# Substitutions in a minibinder against a gamma-glutamylcyclotransferase family protein

The target is a gamma-glutamylcyclotransferase family protein from Desulfovibrionaceae.

Target sequence: MAWDVFVYGTLRRGFCNHGWLGGAAFCGTATTARAYGLYLEAGIPYLAADEARYPVVGEVYRVTDAHTLAGLDDLEEHPQVYERRQTAVVMDADGEIRTAWVYFARRPPGVAMATGDFAALNRL

Starting binder sequence: SHSSAERKIKLLDFLQMRMDMVAGILANPGLSGRDRRHFQAMYRRIEERYRRTEAELAQILREEAQ

Predicted structure:
Amino acid sequence: MAWDVFVYGTLRRGFCNHGWLGGAAFCGTATTARAYGLYLEAGIPYLAADEARYPVVGEVYRVTDAHTLAGLDDLEEHPQVYERRQTAVVMDADGEIRTAWVYFARRPPGVAMATGDFAALNRL
Amino acid sequence: SHSSAERKIKLLDFLQMRMDMVAGILANPGLSGRDRRHFQAMYRRIEERYRRTEAELAQILREEAQ
């Protein structure tokens, strides 16, 4: 039993919530096959499913521990704040298309970013 | 259950960080009235979740102590 989870925000390597992934195997960096809106409010990113702005940059982790997945759902307040659903992502290393779970904001707040990469703002 | 309690502790730390960040935004005297009301509401929502998470942690710890 395994869940490929695509993370685009604070769960990414080097960000404050990365440890919530526990021992999940890093599968690689990836970009969503579809463009989405990525919103930022008070340092927190929110992915909007119903806008097409940019392909979203992130990382794929293979979660095999149901407790880890339950913890991610708790962190993200699924389904009240973020709704977890599947989308196609393109693996950067070889172009493989993979279906992965992604936390989409139900009501994205804040301001739309001029990029699909949350990390780009932190590198100003 | 130990990992459940650890998850709640980590969540409380994250929620505190979020409240601190929003409080920093609210400290800006240049903040518009609309933005001030928006971030005040955000602070209250995060605080409510913080209190709920505290209660969940207390319940977990009580069950472990029996």

All structures, and all gains, losses and neutral effects described here, are computed rather than measured.

## R49D

In the starting design, the first baseline, Arg49 on binder helix 2 hydrogen-bonds to the backbone of target Asp74 and Leu75 and lies against target Glu77, forming a salt bridge. Substitution with aspartate is predicted to weaken binding greatly. The mutant cannot be placed reliably on the target, probably because a short, negative side chain cannot donate those hydrogen bonds and is repelled by the acidic patch.

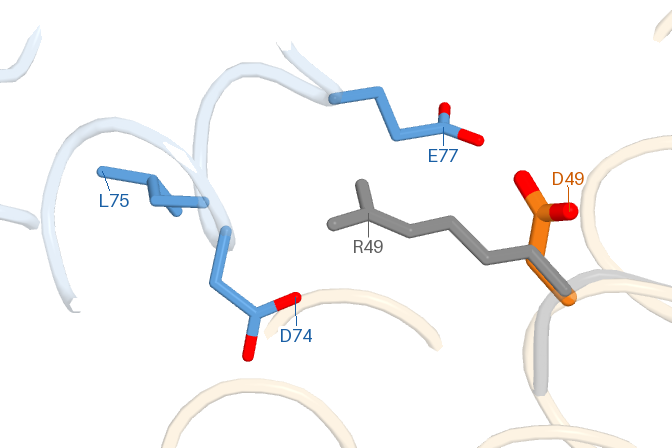
R49D laid onto the baseline pose, with the old side chain in gray, the new one in orange and target Asp74, Leu75 and Glu77 in blue. In every panel, a dashed line is a polar contact in that particular model; some don't hold up in repeat predictions, and the text doesn't count them.

## M21Y and R49L

Met21 on binder helix 1, which rests on target Ala42 and Gly43, becomes tyrosine, while Arg49 at the acidic patch becomes leucine. Computed binding goes down sharply, and no dependable complex emerges. Leucine cannot replace arginine's polar bonds and tyrosine may fit poorly, but the two effects are not separated.

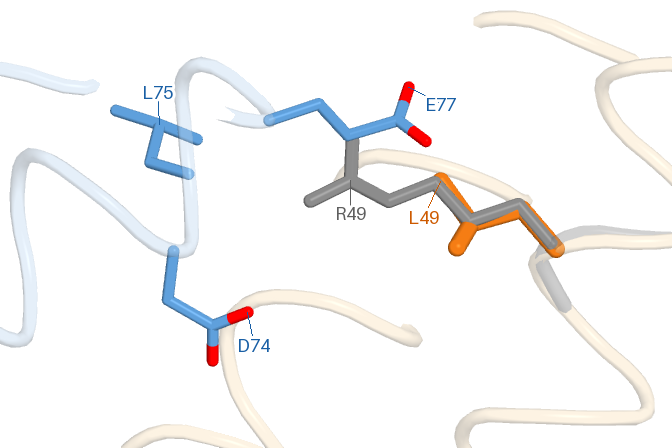
R49L laid onto the baseline pose, beside target Asp74, Leu75 and Glu77.

## R52P

Binder Arg52, on helix 2 and also salt-bridged to target Glu77, is replaced by proline. The substitution is predicted to be severely damaging, leaving the binder's placement uncertain. Proline removes the charge and lacks the backbone hydrogen that a helix needs, so it may also distort the segment carrying binder Arg49.

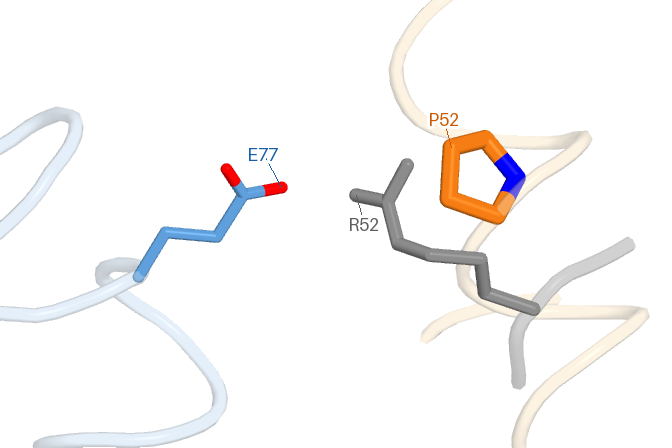
R52P, shown with target Glu77.

## K10R and R49K

This mutant exchanges two basic binder residues: Lys10, on helix 1 against target Trp20, becomes arginine, and Arg49, at target Asp74, Leu75 and Glu77, becomes lysine. The pair is predicted to impair binding greatly, and no reliable bound arrangement is found. Net charge is unchanged, which suggests that side-chain shape or hydrogen-bond geometry matters at one or both sites.

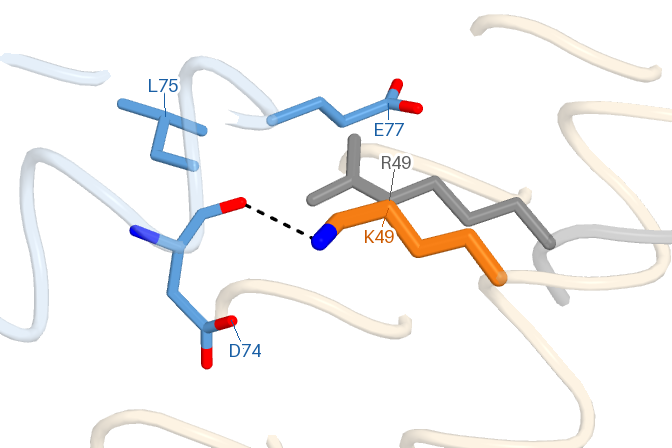
R49K, shown with target Asp74, Leu75 and Glu77.

## F14L

Phe14 on binder helix 1 sits among target Cys16, Asn17, Ile44 and Leu75. With leucine in its place, computed binding goes down steeply. The mutant has no well-defined position on the target. Leucine is hydrophobic too, but is probably too small to span the surface that the ring covers.

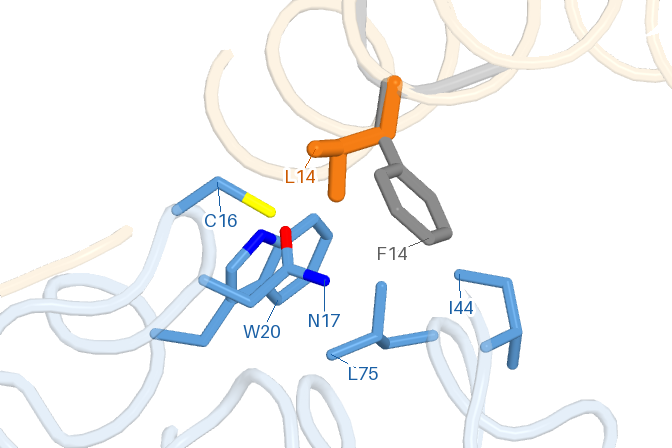
F14L laid onto the baseline pose, among target Cys16, Asn17, Trp20, Ile44 and Leu75.

## R7F

Arg7 on binder helix 1, which lies against target Trp20 and Gly71, becomes phenylalanine. This is predicted to strengthen binding, and the mutant becomes the baseline. Phe7 keeps both contacts and reaches target His67, to which the backbone of binder His2 now hydrogen-bonds. Arginine made no salt bridge here, and a flat ring plausibly fits better between aromatic side chains and the open surface of a glycine.

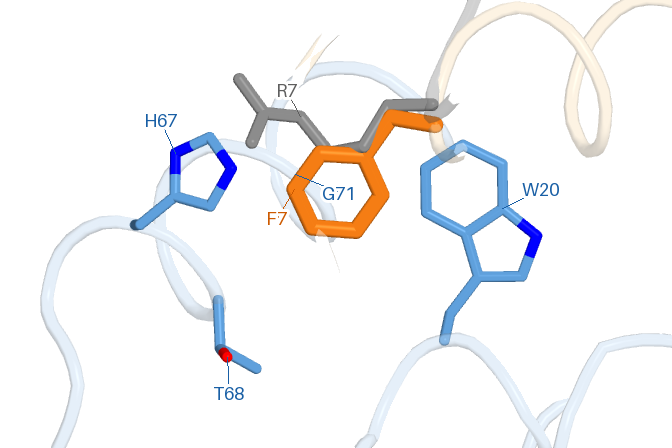
R7F, shown with target Trp20, His67, Thr68 and Gly71.

## S4A and F14Y

On binder helix 1, Ser4, which grazes target His67, becomes alanine, and Phe14, among target Cys16, Asn17, Ile44 and Leu75, becomes tyrosine. The pair is predicted to be tolerated, with little change, and is not carried forward. Tyr14 keeps the same partners, suggesting that either ring fits, while Ala4 makes no lasting contact. Binder Leu11 picks up target Leu75, and binder His2 loses its hydrogen bond to target His67.

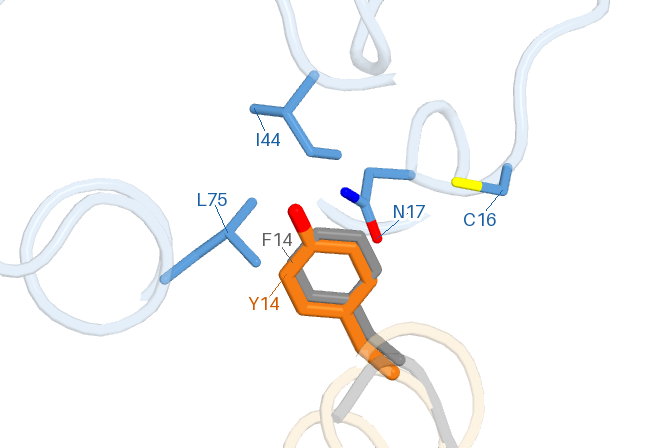
F14Y, shown with target Cys16, Asn17, Ile44 and Leu75.

## M21T and M42L

Binder Met21, over target Ala42 and Gly43, becomes threonine, and binder Met42, on helix 2 against target Glu41, becomes leucine. Computed binding goes up, and both substitutions join the baseline. Thr21 touches only target Ala42, and Leu42 hardly reaches Glu41. These reduced contacts do not explain the gain, and neither substitution can be credited alone.

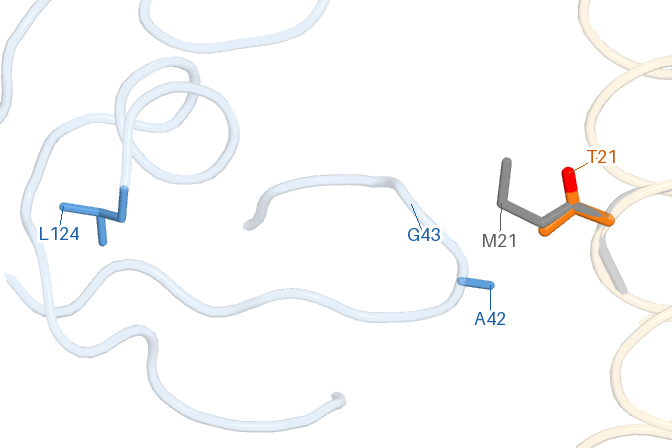
M21T, shown with target Ala42, Gly43 and Leu124.

## L42K and R49K

Lysine replaces both binder Leu42, at the edge of target Glu41, and binder Arg49, at the acidic patch. The mutant is predicted to weaken binding and is set aside. Lys42 forms a salt bridge with target Glu41 and a hydrogen bond to target Tyr46. Lys49 pairs with target Asp74 and still touches Glu77, but loses the backbone hydrogen bonds. Binder Arg18 leaves target Ile44 for a salt bridge with Glu77, and binder Glu56 comes close to the like-charged Asp74. These costs apparently outweigh the new polar contacts.

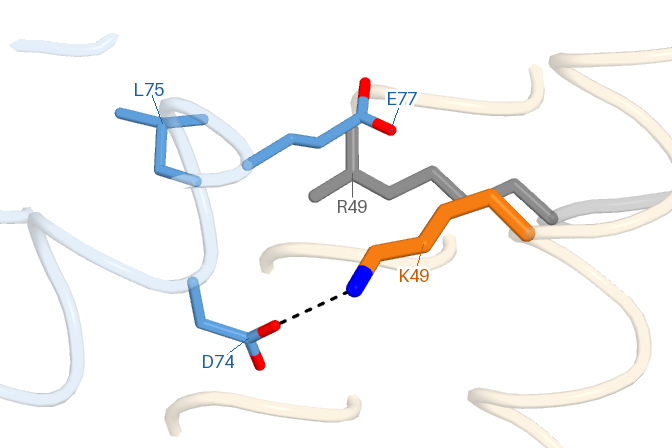
R49K beside target Asp74, Leu75 and Glu77.

## F7I and L42R

Binder Phe7, which covers target Trp20, His67 and Gly71, becomes isoleucine, and binder Leu42, near target Glu41, becomes arginine. Together they are predicted to be highly damaging. Ile7 retains only Trp20, while Arg42 forms a salt bridge with Glu41 and binder Arg18 hydrogen-bonds to target Tyr46. Loss of the ring is a likely cause, although Arg42 may contribute.

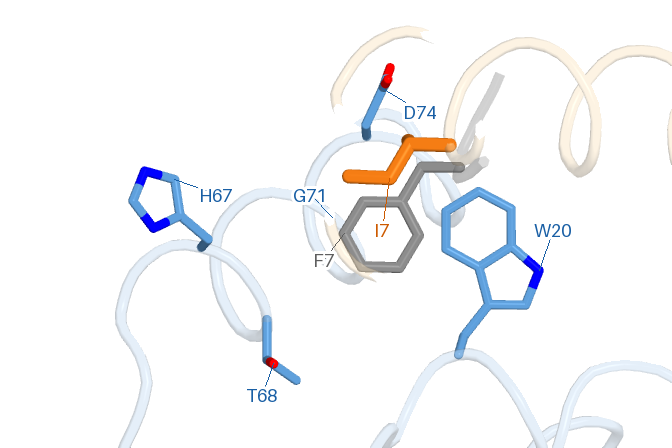
F7I, shown with target Trp20, His67, Thr68, Gly71 and Asp74.

## S3Y and F14Y

Tyrosine replaces Ser3, in the binder's N-terminal loop and just brushing target His67, and binder Phe14, among target Cys16, Asn17, Ile44 and Leu75. Computed binding stays about level, so the baseline is retained. Tyr3 settles against His67 with no evident net benefit. Tyr14 again preserves the phenylalanine contacts, suggesting room for the hydroxyl but little use for it.

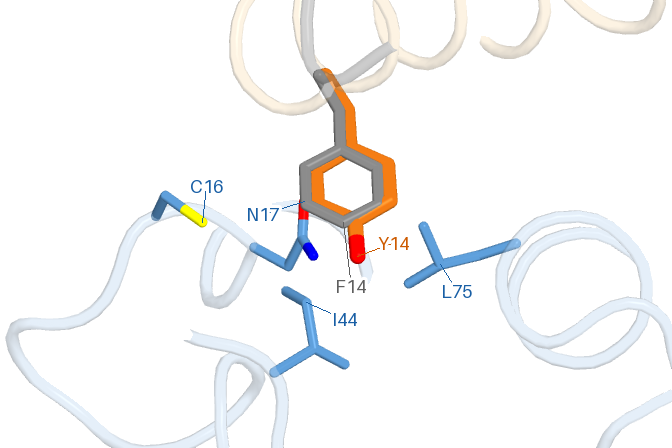
F14Y among target Cys16, Asn17, Ile44 and Leu75.

## F7V

Binder Phe7, in contact with target Trp20, His67 and Gly71, is changed to valine. The substitution is predicted to impair binding. Val7 reaches only Trp20. With no second substitution involved, the result suggests that this site needs the reach of a large side chain as well as hydrophobicity. Valine's branched shape also suits helices poorly.

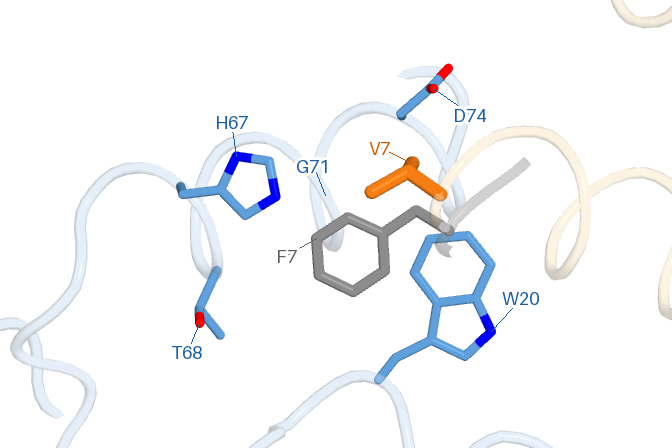
F7V, shown with target Trp20, His67, Thr68, Gly71 and Asp74.

## F7S and R49K

Serine replaces binder Phe7 at target Trp20, His67 and Gly71, and lysine replaces binder Arg49 at the acidic patch. Computed binding goes down. Ser7 keeps only Trp20, and Lys49 pairs with target Asp74 and touches Glu77 without bonding to the backbone. Binder Arg18 gains a hydrogen bond to target Tyr46, which seems insufficient to compensate.

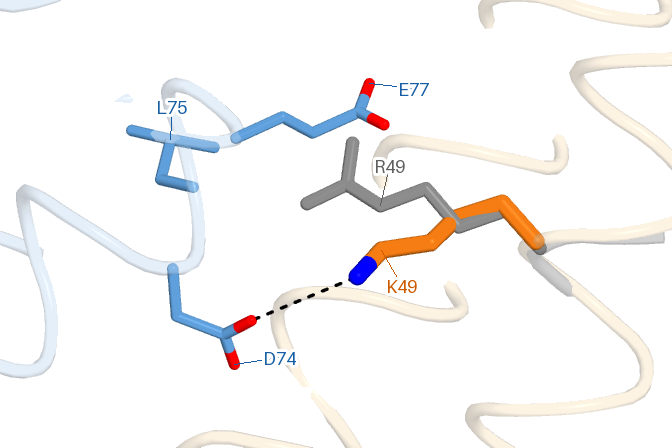
R49K next to target Asp74, Leu75 and Glu77.

## R49K

Binder Arg49, bonded to target Glu77 and the backbone of Asp74 and Leu75, becomes lysine with no accompanying change. This is predicted to weaken binding. Lys49 still touches Glu77, but its salt bridge shifts to Asp74 and the backbone bonds disappear. Arginine's broad guanidinium group can probably engage backbone and carboxylate together in a way that lysine's single amine cannot.

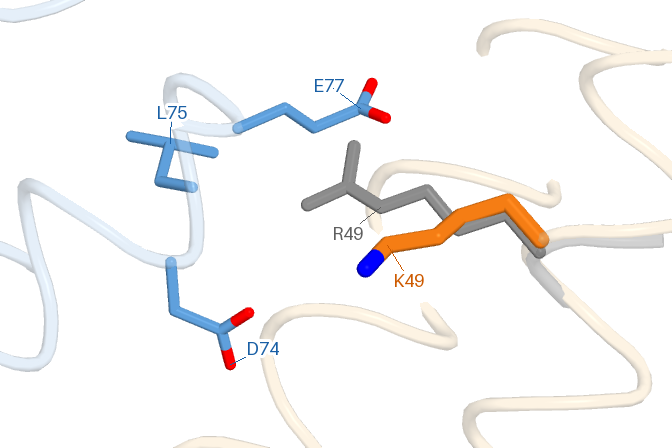
R49K in close-up with target Asp74, Leu75 and Glu77.

## K10M

Lys10 on binder helix 1, which leans on target Trp20, becomes methionine. The substitution is predicted to be advantageous and enters the baseline. Met10 contacts target Gly19 as well as Trp20. Binder His2 gains a hydrogen bond to the Gly19 backbone, and binder Phe7 extends to target Thr68. A flexible, uncharged side chain likely suits the tryptophan surface and lets this end of the helix settle more closely.

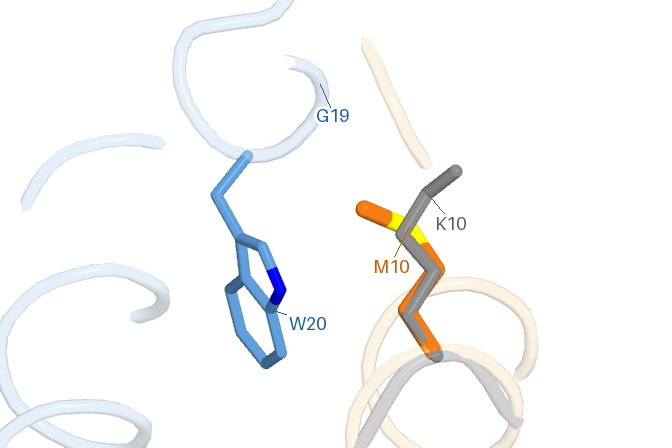
K10M, shown with target Gly19 and Trp20.

## H2S and T21Y

Binder His2, the loop residue hydrogen-bonded to target Gly19 and His67, becomes serine, and binder Thr21, on target Ala42, becomes tyrosine. The pair is predicted to impair binding and is not kept. Ser2 has no persistent contact. Tyr21 covers target Ala42 and Gly43, but binder Phe39 loses target Glu41. The released loop, crowding by tyrosine, or both could be responsible.

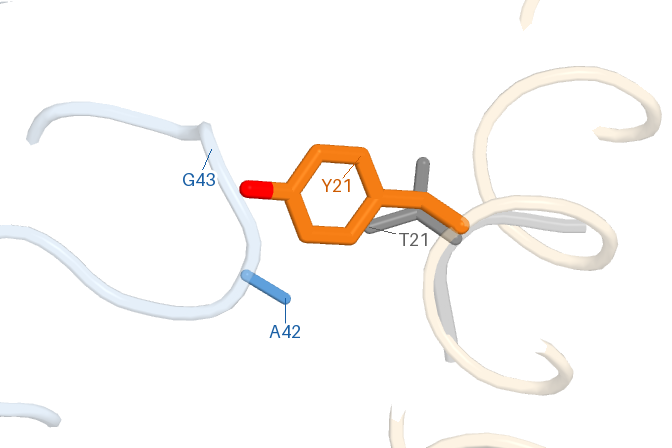
T21Y, shown with target Ala42 and Gly43.

## R49M

Methionine replaces binder Arg49, the partner of target Asp74, Leu75 and Glu77. Computed binding goes down, leaving the baseline unchanged. Met49 makes no stable contact, and binder Lys8 loses its salt bridge with Asp74. A long side chain without charge or hydrogen-bond donors appears to offer this patch little.

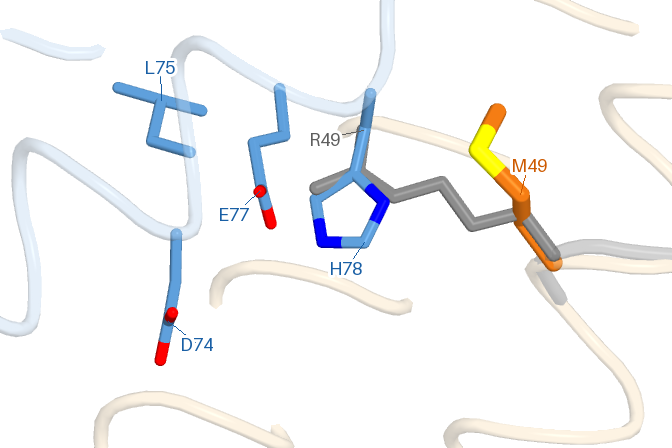
R49M, shown with target Asp74, Leu75, Glu77 and His78.

## R7F, K10M, M21T and M42L together

The best design in the series carries these four substitutions. Its interface is modelled with confidence, and it is predicted to bind far better than the starting design.

Final binder sequence: SHSSAEFKIMLLDFLQMRMDTVAGILANPGLSGRDRRHFQALYRRIEERYRRTEAELAQILREEAQ

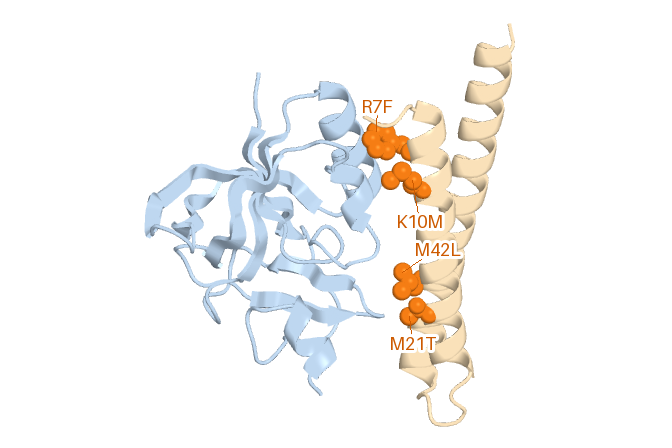
The whole final complex, with the target in pale blue, the binder in pale orange and side chains that differ from the start as orange spheres.

On binder helix 1, the predictions favor a largely nonpolar face. Around target Trp20, they prefer an aromatic ring at position 7 and methionine over lysine at position 10, alongside Leu11. Position 14 calls for phenylalanine or tyrosine to span target Cys16, Asn17, Ile44 and Leu75. On helix 2, they favor arginine at position 49, engaging target Glu77 and the backbone of Asp74 and Leu75. Binder Thr21 and Leu42 are favored as a pair.

Binder Ser1, His2, Lys8 and His38 add polar contacts, and Met17, Arg18, Ile25 and Phe39 add packing, although none is tested alone. The predictions argue against smaller side chains at binder positions 7 and 14, any tested replacement of Arg49, and proline at position 52. Tyrosine at 21, a basic residue at 42 and serine at 2 appear only in double mutants with weaker predicted binding, so the case against each is less certain.